An arginine stands amid a patch of aromatic side chains on one β-sheet face of the target, an S-protein homolog from Rosoideae. The binder modelled against this face is a nanobody. Every structure and outcome here is computed, and none comes from measurement.

The target sequence: MNTLATFSLFLLLTLYLVGSSTADYKANIFNNLPGNANLTVHCKSAGSDLGTQTITYLHDFTWTINNILKCDMSWGNVKGNFDIFDPKRDASRCAYGNTCFWRVKEDGLYLFIQEHKRLELQFKWPGKIFA

The starting nanobody: QLQLQESGPGLVKPSETLSLTCTVSGGSVLDGDYYWGWIRQPPGKGLEWIGHIYNGVLTEYNPSLENRVTISVDTSKNQFSLKLSSVTAADTAVYYCARTELGGEIGAHRGQGTLVTVSS

Here is the predicted structure of the unmutated complex.
Amino acid sequence: MNTLATFSLFLLLTLYLVGSSTADYKANIFNNLPGNANLTVHCKSAGSDLGTQTITYLHDFTWTINNILKCDMSWGNVKGNFDIFDPKRDASRCAYGNTCFWRVKEDGLYLFIQEHKRLELQFKWPGKIFA
Amino acid sequence: QLQLQESGPGLVKPSETLSLTCTVSGGSVLDGDYYWGWIRQPPGKGLEWIGHIYNGVLTEYNPSLENRVTISVDTSKNQFSLKLSSVTAADTAVYYCARTELGGEIGAHRGQGTLVTVSS
């Protein structure tokens, strides 16, 4: 019996499965708020605190992630907590370079859906009445 | 080496549409690492971001201009364009096309700029 060939096949299969299951994603958040407003974003991934970013008017920021990303966001008197990346929800709809493009607007958070080639509203700000 | 070249009319009448084209060499307008955008500088003022396009399909515009702006790509010519409708004298500026890395500084790579004057 060829123990080395068996070991090599197992190693190749293991590397293949690990490569397939460990893809990195990017979450890109663009500040499209009115009135030159700054966006404060504090994110955690799988319980690890990724710190706080201030994304200035019409700028963006990108996290590299491979797990659930939860972010607290605020601007002016508006606040919310959102699941910015969920592998089960987002892996099949964030396609360009494995990047989820989020656009933060006055009425809520939009995600670019590659299949539809457009931004689609995903979350409204809690407690804010859109006029 | 990346080169960005603006082209289009230098004089536009009020109420008409300003139309500019940026020709890209040394890179692709569909490169997934970059936004392709327009910025402008009115006389005596700072730079103002107009908008950009990503991968030929994702557009974002400055909210102060968004109802008058269209940015699009012509992949066969490796060009992207700006249309700004209903112009007034306030739209007189030097216009630059630019390439911006995702998460990067807006306008880090830009053309030489072209003056567009809005006048009767």
């Amino acid at each position: 019996m060829n123990t080395l060939a068996t070991f090599s096949l197992f190693l190749l299969l293991t590397l293949y499965l690990v490569g397939s299951s460990t893809a990195d994603y990017k979450a890109n958040i663009f500040n499209n708020l009115p009135g030159n407003a700054n966006l404060t974003v504090h994110c955690k991934s799988a319980g690890s605190d990724l710190g706080t970013q201030t994304i200035t008017y019409l700028h963006d920021f990108t996290w590299t992630i491979n797990n659930i990303l939860k972010c607290d966001m605020s601007w002016g008197n508006v606040k919310g907590n959102f699941d910015i990346f969920d592998p089960k929800r987002d892996a099949s709809r964030c396609a360009y370079g494995n990047t989820c493009f989020w656009r933060v607007k006055e009425d809520g958070l939009y995600l670019f859906i590659q299949e539809h080639k457009r931004l689609e509203l995903q979350f409204k700000w809690p407690g804010k009445i859109f006029a | 080496q990346l080169q960005l070249q603006e082209s289009g009319p230098g004089l536009v009448k009020p109420s008409e549409t300003l139309s500019l084209t940026c020709t890209v060499s040394g890179g692709s307008v569909l490169d997934g690492d970059y936004y392709w955008g327009w910025i402008r500088q009115p006389p005596g003022k700072g730079l103002e971001w107009i908008g950009h396009i990503y991968n030929g399909v994702l557009t974002e515009y400055n909210p102060s201009l968004e109802n008058r702006v269209t940015i699009s790509v012509d992949t066969s010519k490796n060009q992207f364009s700006l249309k700004l409708s209903s112009v007034t004298a306030a739209d007189t500026a030097v216009y630059y096309c630019a390439r911006t890395e995702l998460g990067g500084e807006i306008g880090a790579h830009r053309g030489q700029g072209t003056l567009v004057t809005v006048s009767s």

Numbering runs sequentially along each chain, without an antibody scheme. At the start, the arginine, target R103, forms a salt bridge with binder E60 and a hydrogen bond with binder Y35. Each trial edits the baseline, meaning the best design so far.

Which word fits predicted binding with N55L, L102V and G103Y: stronger or weaker?

Weaker, by far. In the baseline, binder N55 rests against target Y96, binder L102 meets target F101, and the backbone of binder G103 hydrogen-bonds to target D60. The variant has no reliable placement on the target, and the blame cannot be divided among its edits. All are dropped.

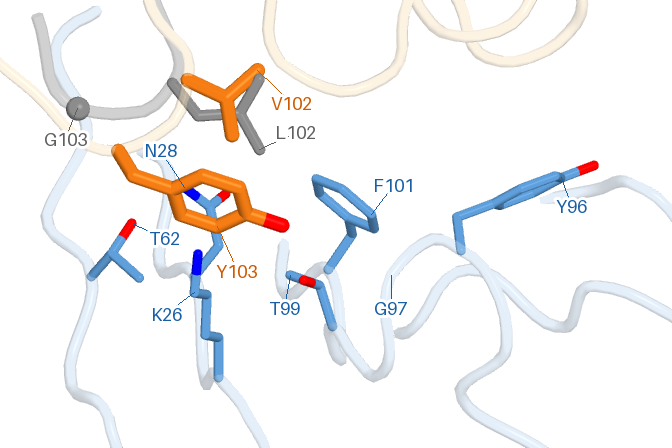
G103Y and L102V are overlaid on the baseline pose near target K26, T62 and F101, with old side chains gray, new ones orange and target residues blue. These views use one predicted model apiece and draw its polar contacts as dashes; the discussion ignores those that don't recur across predictions.

Is the variant with Y35T, L58Q and Y61S modelled as a stronger binder than the baseline, or a weaker one?

A much weaker one. Binder Y35 in CDR1 hydrogen-bonds to target N28, D60 and R103. In CDR2, binder L58 nestles among target F101, F112 and L119, while binder Y61 only grazes target N32. Threonine probably lacks tyrosine's reach, and glutamine may be too polar for that oily patch, but no dependable pose emerges to check either idea. The baseline stays.

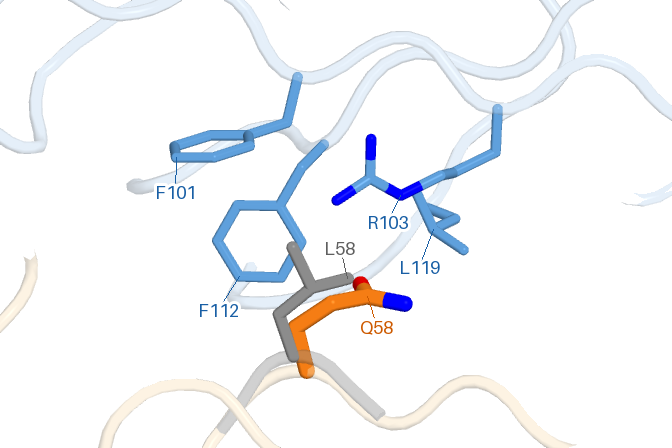
L58Q is overlaid on the baseline pose beside target F101, R103, F112 and L119.

Would G104L be a step backward?

Yes, predicted binding worsens sharply. Binder G104 in CDR3 just brushes target D60, and with leucine there the nanobody cannot be placed with confidence. The loop may need glycine's small size or backbone freedom, so the old contact could understate its role. Glycine remains.

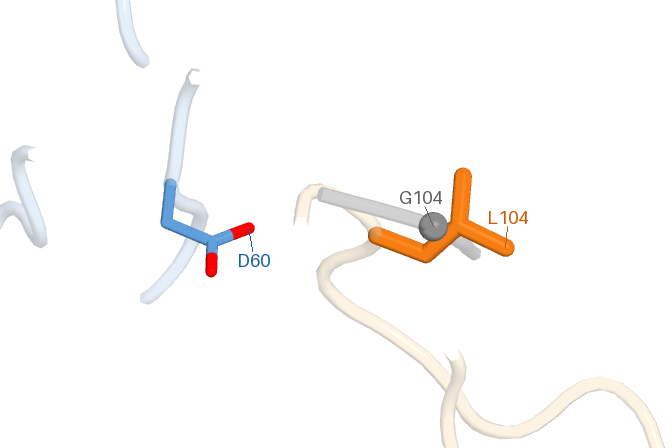
G104L is overlaid on the baseline pose near target D60.

With N55L alone, is computed binding stronger or weaker?

Far weaker. Binder N55 in CDR2 lies against target Y96, whereas the leucine variant's pose is uncertain. Leucine might seem a natural partner for an aromatic ring, but asparagine more readily adopts the backbone angles of tight turns, which may matter more here. The edit is discarded.

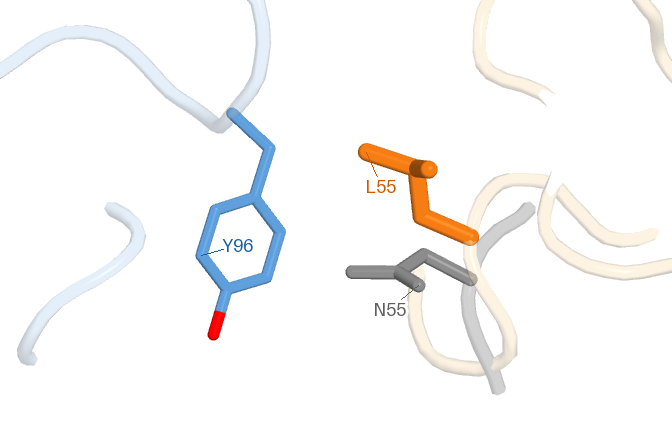
N55L is shown beside target Y96.

Do G32L, V57E and L58F make a stronger predicted binder or a weaker one?

A stronger one. Binder G32 has no lasting contact, while L32 reaches target Y96. Binder V57 touches target F112, whereas E57 leans on and hydrogen-bonds to target Y96 and forms a salt bridge with target K117. Binder F58 keeps leucine's contacts with target F101, F112 and L119 and adds R103, whose flat, charged end suits an aromatic neighbor. Binder E60 loses its contact with target F30. The gains plausibly outweigh that loss, though no single edit can claim the credit. All three enter the baseline.

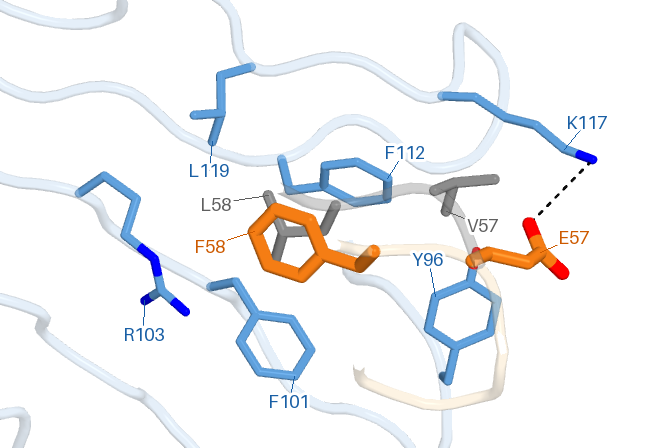
L58F and V57E are shown with target Y96, F101, R103, F112, K117 and L119.

Would E60I, G103P and G104K set this binder back?

Yes, modelled binding falls steeply, and they are dropped. Isoleucine cannot keep binder E60's salt bridge to target R103. Proline constrains the backbone where binder G103 bonds to target D60, and lysine adds bulk at the neighboring glycine. Without a trustworthy pose, any of these could be responsible.

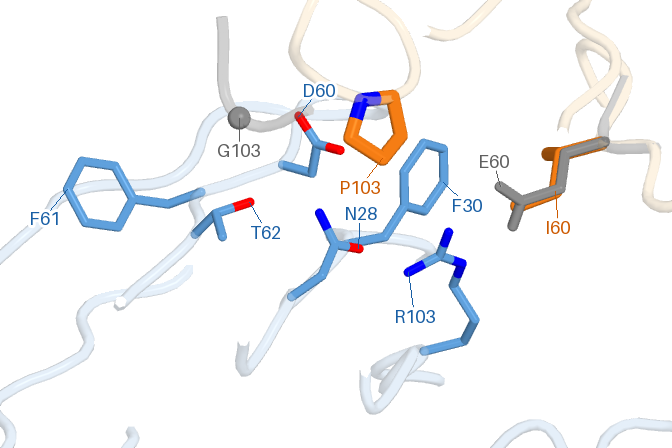
G103P and E60I are overlaid on the baseline pose near target F30, D60 and R103.

Stronger or weaker: which describes predicted binding after F58V?

Much weaker. Binder F58 spans target F101, R103, F112 and L119, and the valine variant finds no convincing position. Valine is also hydrophobic, but probably too short to cover a patch that leucine and phenylalanine both reach. Phenylalanine stays.

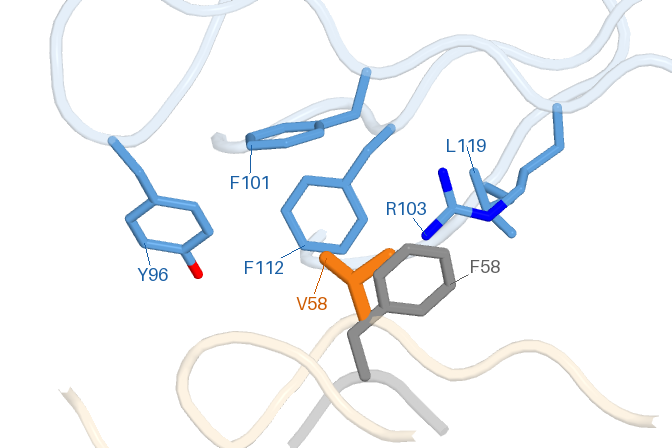
F58V is shown with target F101, R103, F112 and L119.

Should E57M, L102N and I106H be expected to give a stronger binder or a weaker one?

A far weaker one. The nanobody settles into a different pose. Binder M57 touches target F101, replacing glutamate's links to target Y96 and K117. In CDR3, L102 and I106 lie against target F101 and H59 respectively, but their more polar replacements make no steady contact. Losing both a charge pair and hydrophobic packing may explain the shift. None of the edits is kept.

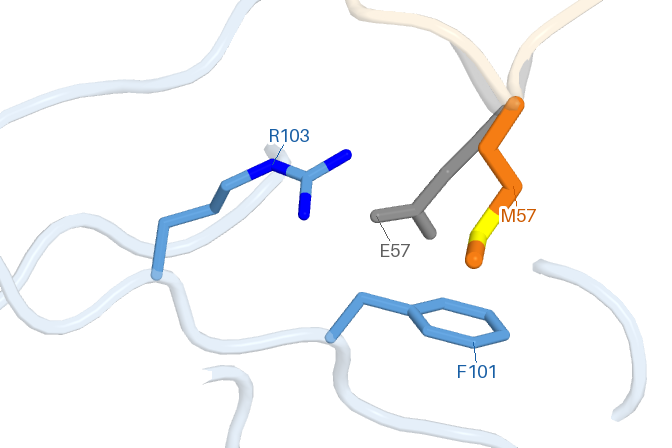
E57M is shown near target F101 and R103, with the old binder overlaid on the new pose.

Would N55G be a step backward?

No, it is a predicted step forward. Where binder N55 rests against target Y96, G55 hydrogen-bonds to it through the backbone. Binder L32 gains contact with target G97, although binder E57 lets go of target Y96. Glycine may ease a turn that asparagine tolerates and leucine strains. The baseline now carries G55.

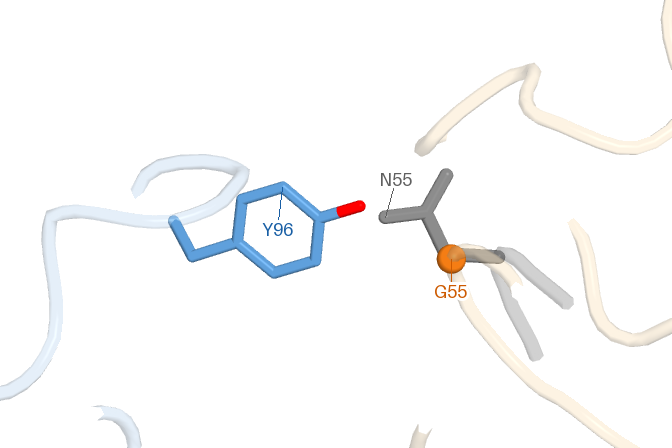
N55G is shown beside target Y96.

Which word suits modelled binding with E101D: stronger or weaker?

Weaker, and greatly so. Neither glutamate nor the shorter aspartate at this binder CDR3 position touches the target consistently, so the contacts do not explain the result. Glutamate is retained.

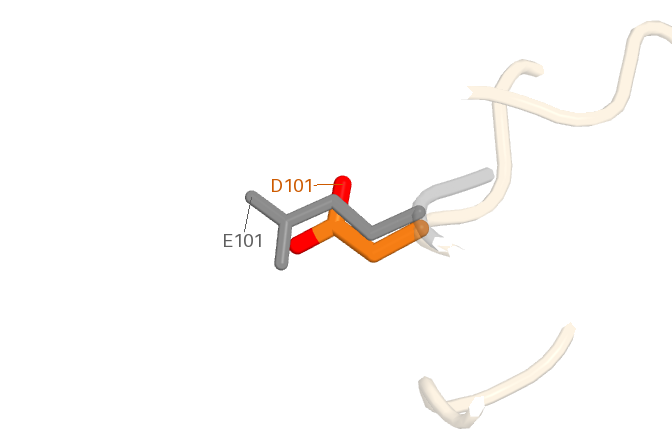
E101D is shown, with no target residue close enough to draw.

Is the T59P variant a stronger predicted binder than the baseline, or a weaker one?

A much weaker one. Binder position 59 has no steady target contact before or after, and binder E57 even regains its hydrogen bond to target Y96. Proline, which lacks a backbone amide hydrogen, may disturb the stretch carrying binder F58 and E60. It is rejected.

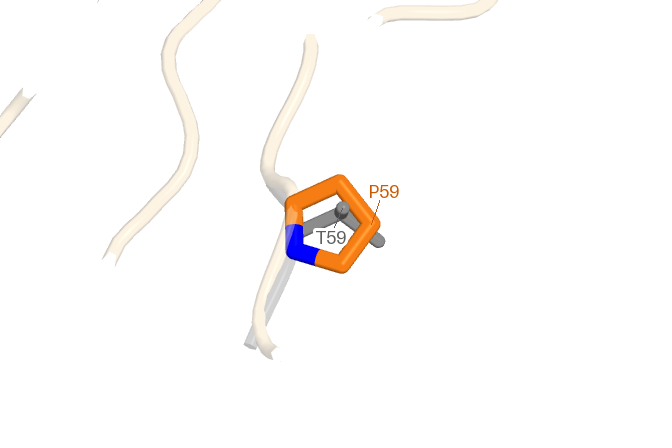
T59P is shown, with no target residue near enough to include.

Would F58H, E60Y and G103Y move the design backward?

Yes, computed binding becomes far worse. Histidine puts a more polar ring where binder F58 meets the hydrophobic patch. The tyrosines remove binder E60's charge opposite target R103 and may crowd the backbone bond from binder G103 to target D60. The pose is unresolved and the effects cannot be separated, so the baseline stands.

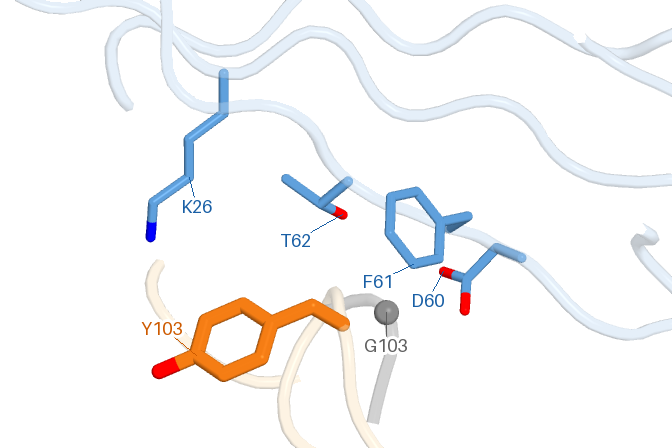
G103Y is overlaid on the baseline pose near target K26, D60, F61 and T62.

Does G103A leave predicted binding stronger or weaker?

Far weaker. Binder G103 brings its backbone up to target D60, and adding only a methyl group leaves no credible pose. This suggests that the close approach requires glycine's size or flexibility. The edit is dropped.

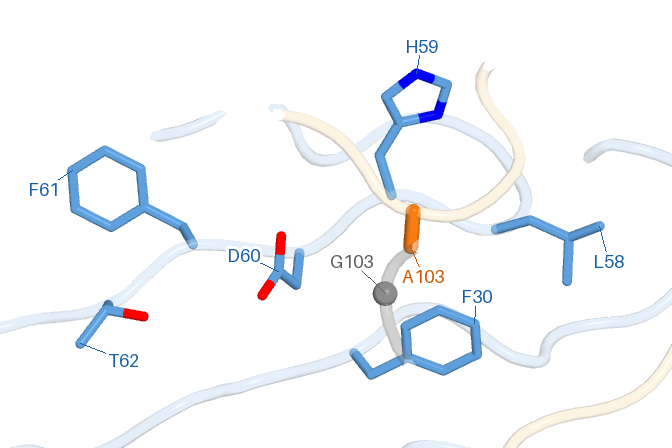
G103A is shown with target H59, D60, F61 and T62.

Which better describes the variant with Y54F, L102K and G103S: a stronger modelled binder or a weaker one?

A much weaker one. Binder Y54 lies against target Y96 and F101, binder L102 shares F101, and binder G103 bonds to target D60. The edits remove a hydroxyl, put charge at a hydrophobic contact and again replace the glycine. That last change might suffice, judging by G103A, but the pose is too uncertain to say. None carries forward.

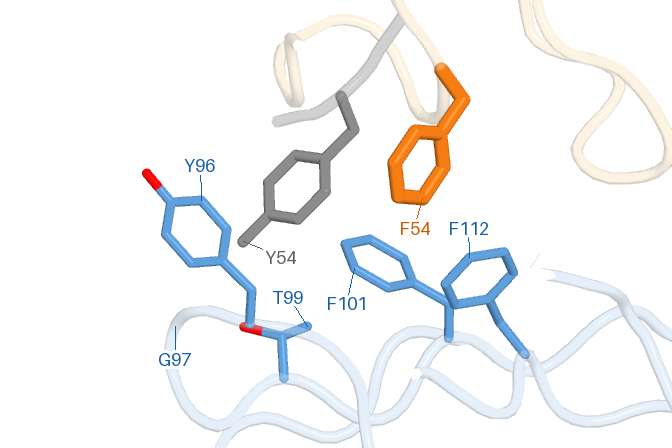
Y54F is shown with target Y96, G97, T99, F101 and F112.

Would T59I be a step backward?

No, it is a large step forward in predicted binding. Like threonine, binder I59 makes no lasting target contact, yet the backbone of binder G103 gains a hydrogen bond to target T62. Isoleucine favors extended backbones and may steady a segment that proline disrupts, though the contacts do not show how the effect reaches CDR3. The edit is kept.

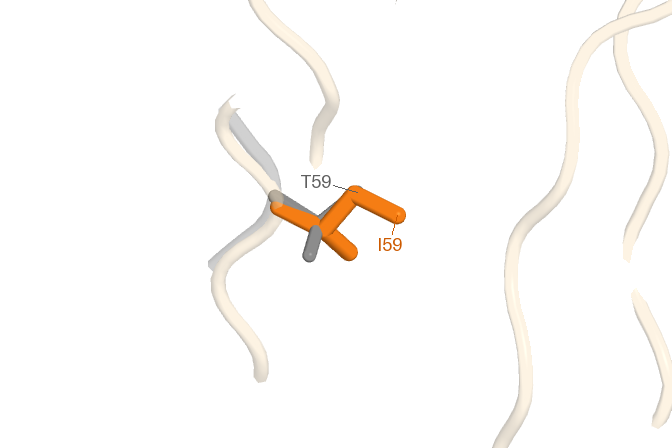
T59I is shown, with no target residue close enough to draw.

The best design overall carries G32L, N55G, V57E, L58F and T59I. It is predicted to bind far better than the start, with a confidently modelled interface.

Its sequence: QLQLQESGPGLVKPSETLSLTCTVSGGSVLDLDYYWGWIRQPPGKGLEWIGHIYGGEFIEYNPSLENRVTISVDTSKNQFSLKLSSVTAADTAVYYCARTELGGEIGAHRGQGTLVTVSS

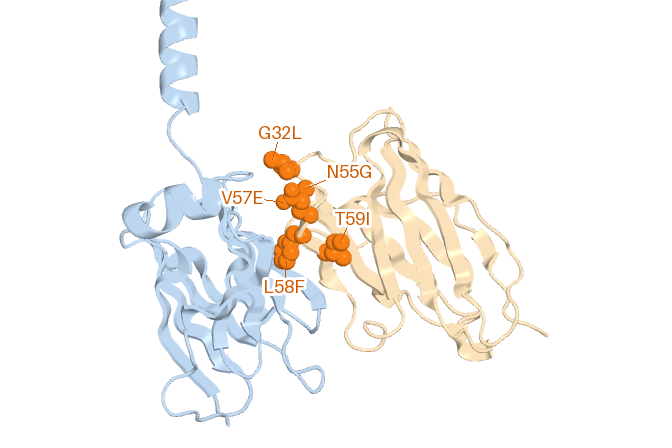
The final complex has the target in pale blue, the binder in pale orange and side chains that differ from the start as orange spheres.

What does this target want from a binder?

The predictions favor a large hydrophobic side chain at binder 58, against target F101, F112 and L119. Binder Y54 and L102 also cover target F101, while framework W49 meets target F30 and L58. The favored design surrounds this packing with polar partners: binder Y35 for target N28, D60 and R103, and binder D33, E57 and E60 for target K26, K117 and R103 respectively. Binder L32 and G55 engage the loop bearing target Y96.

The predictions also favor glycine at binder 103 and 104 and, away from direct contact, isoleucine at 59 and glutamate at 101. They argue against leucine at binder 55, a short side chain at 58, proline at 59, aspartate at 101 and added bulk at either of those CDR3 glycines.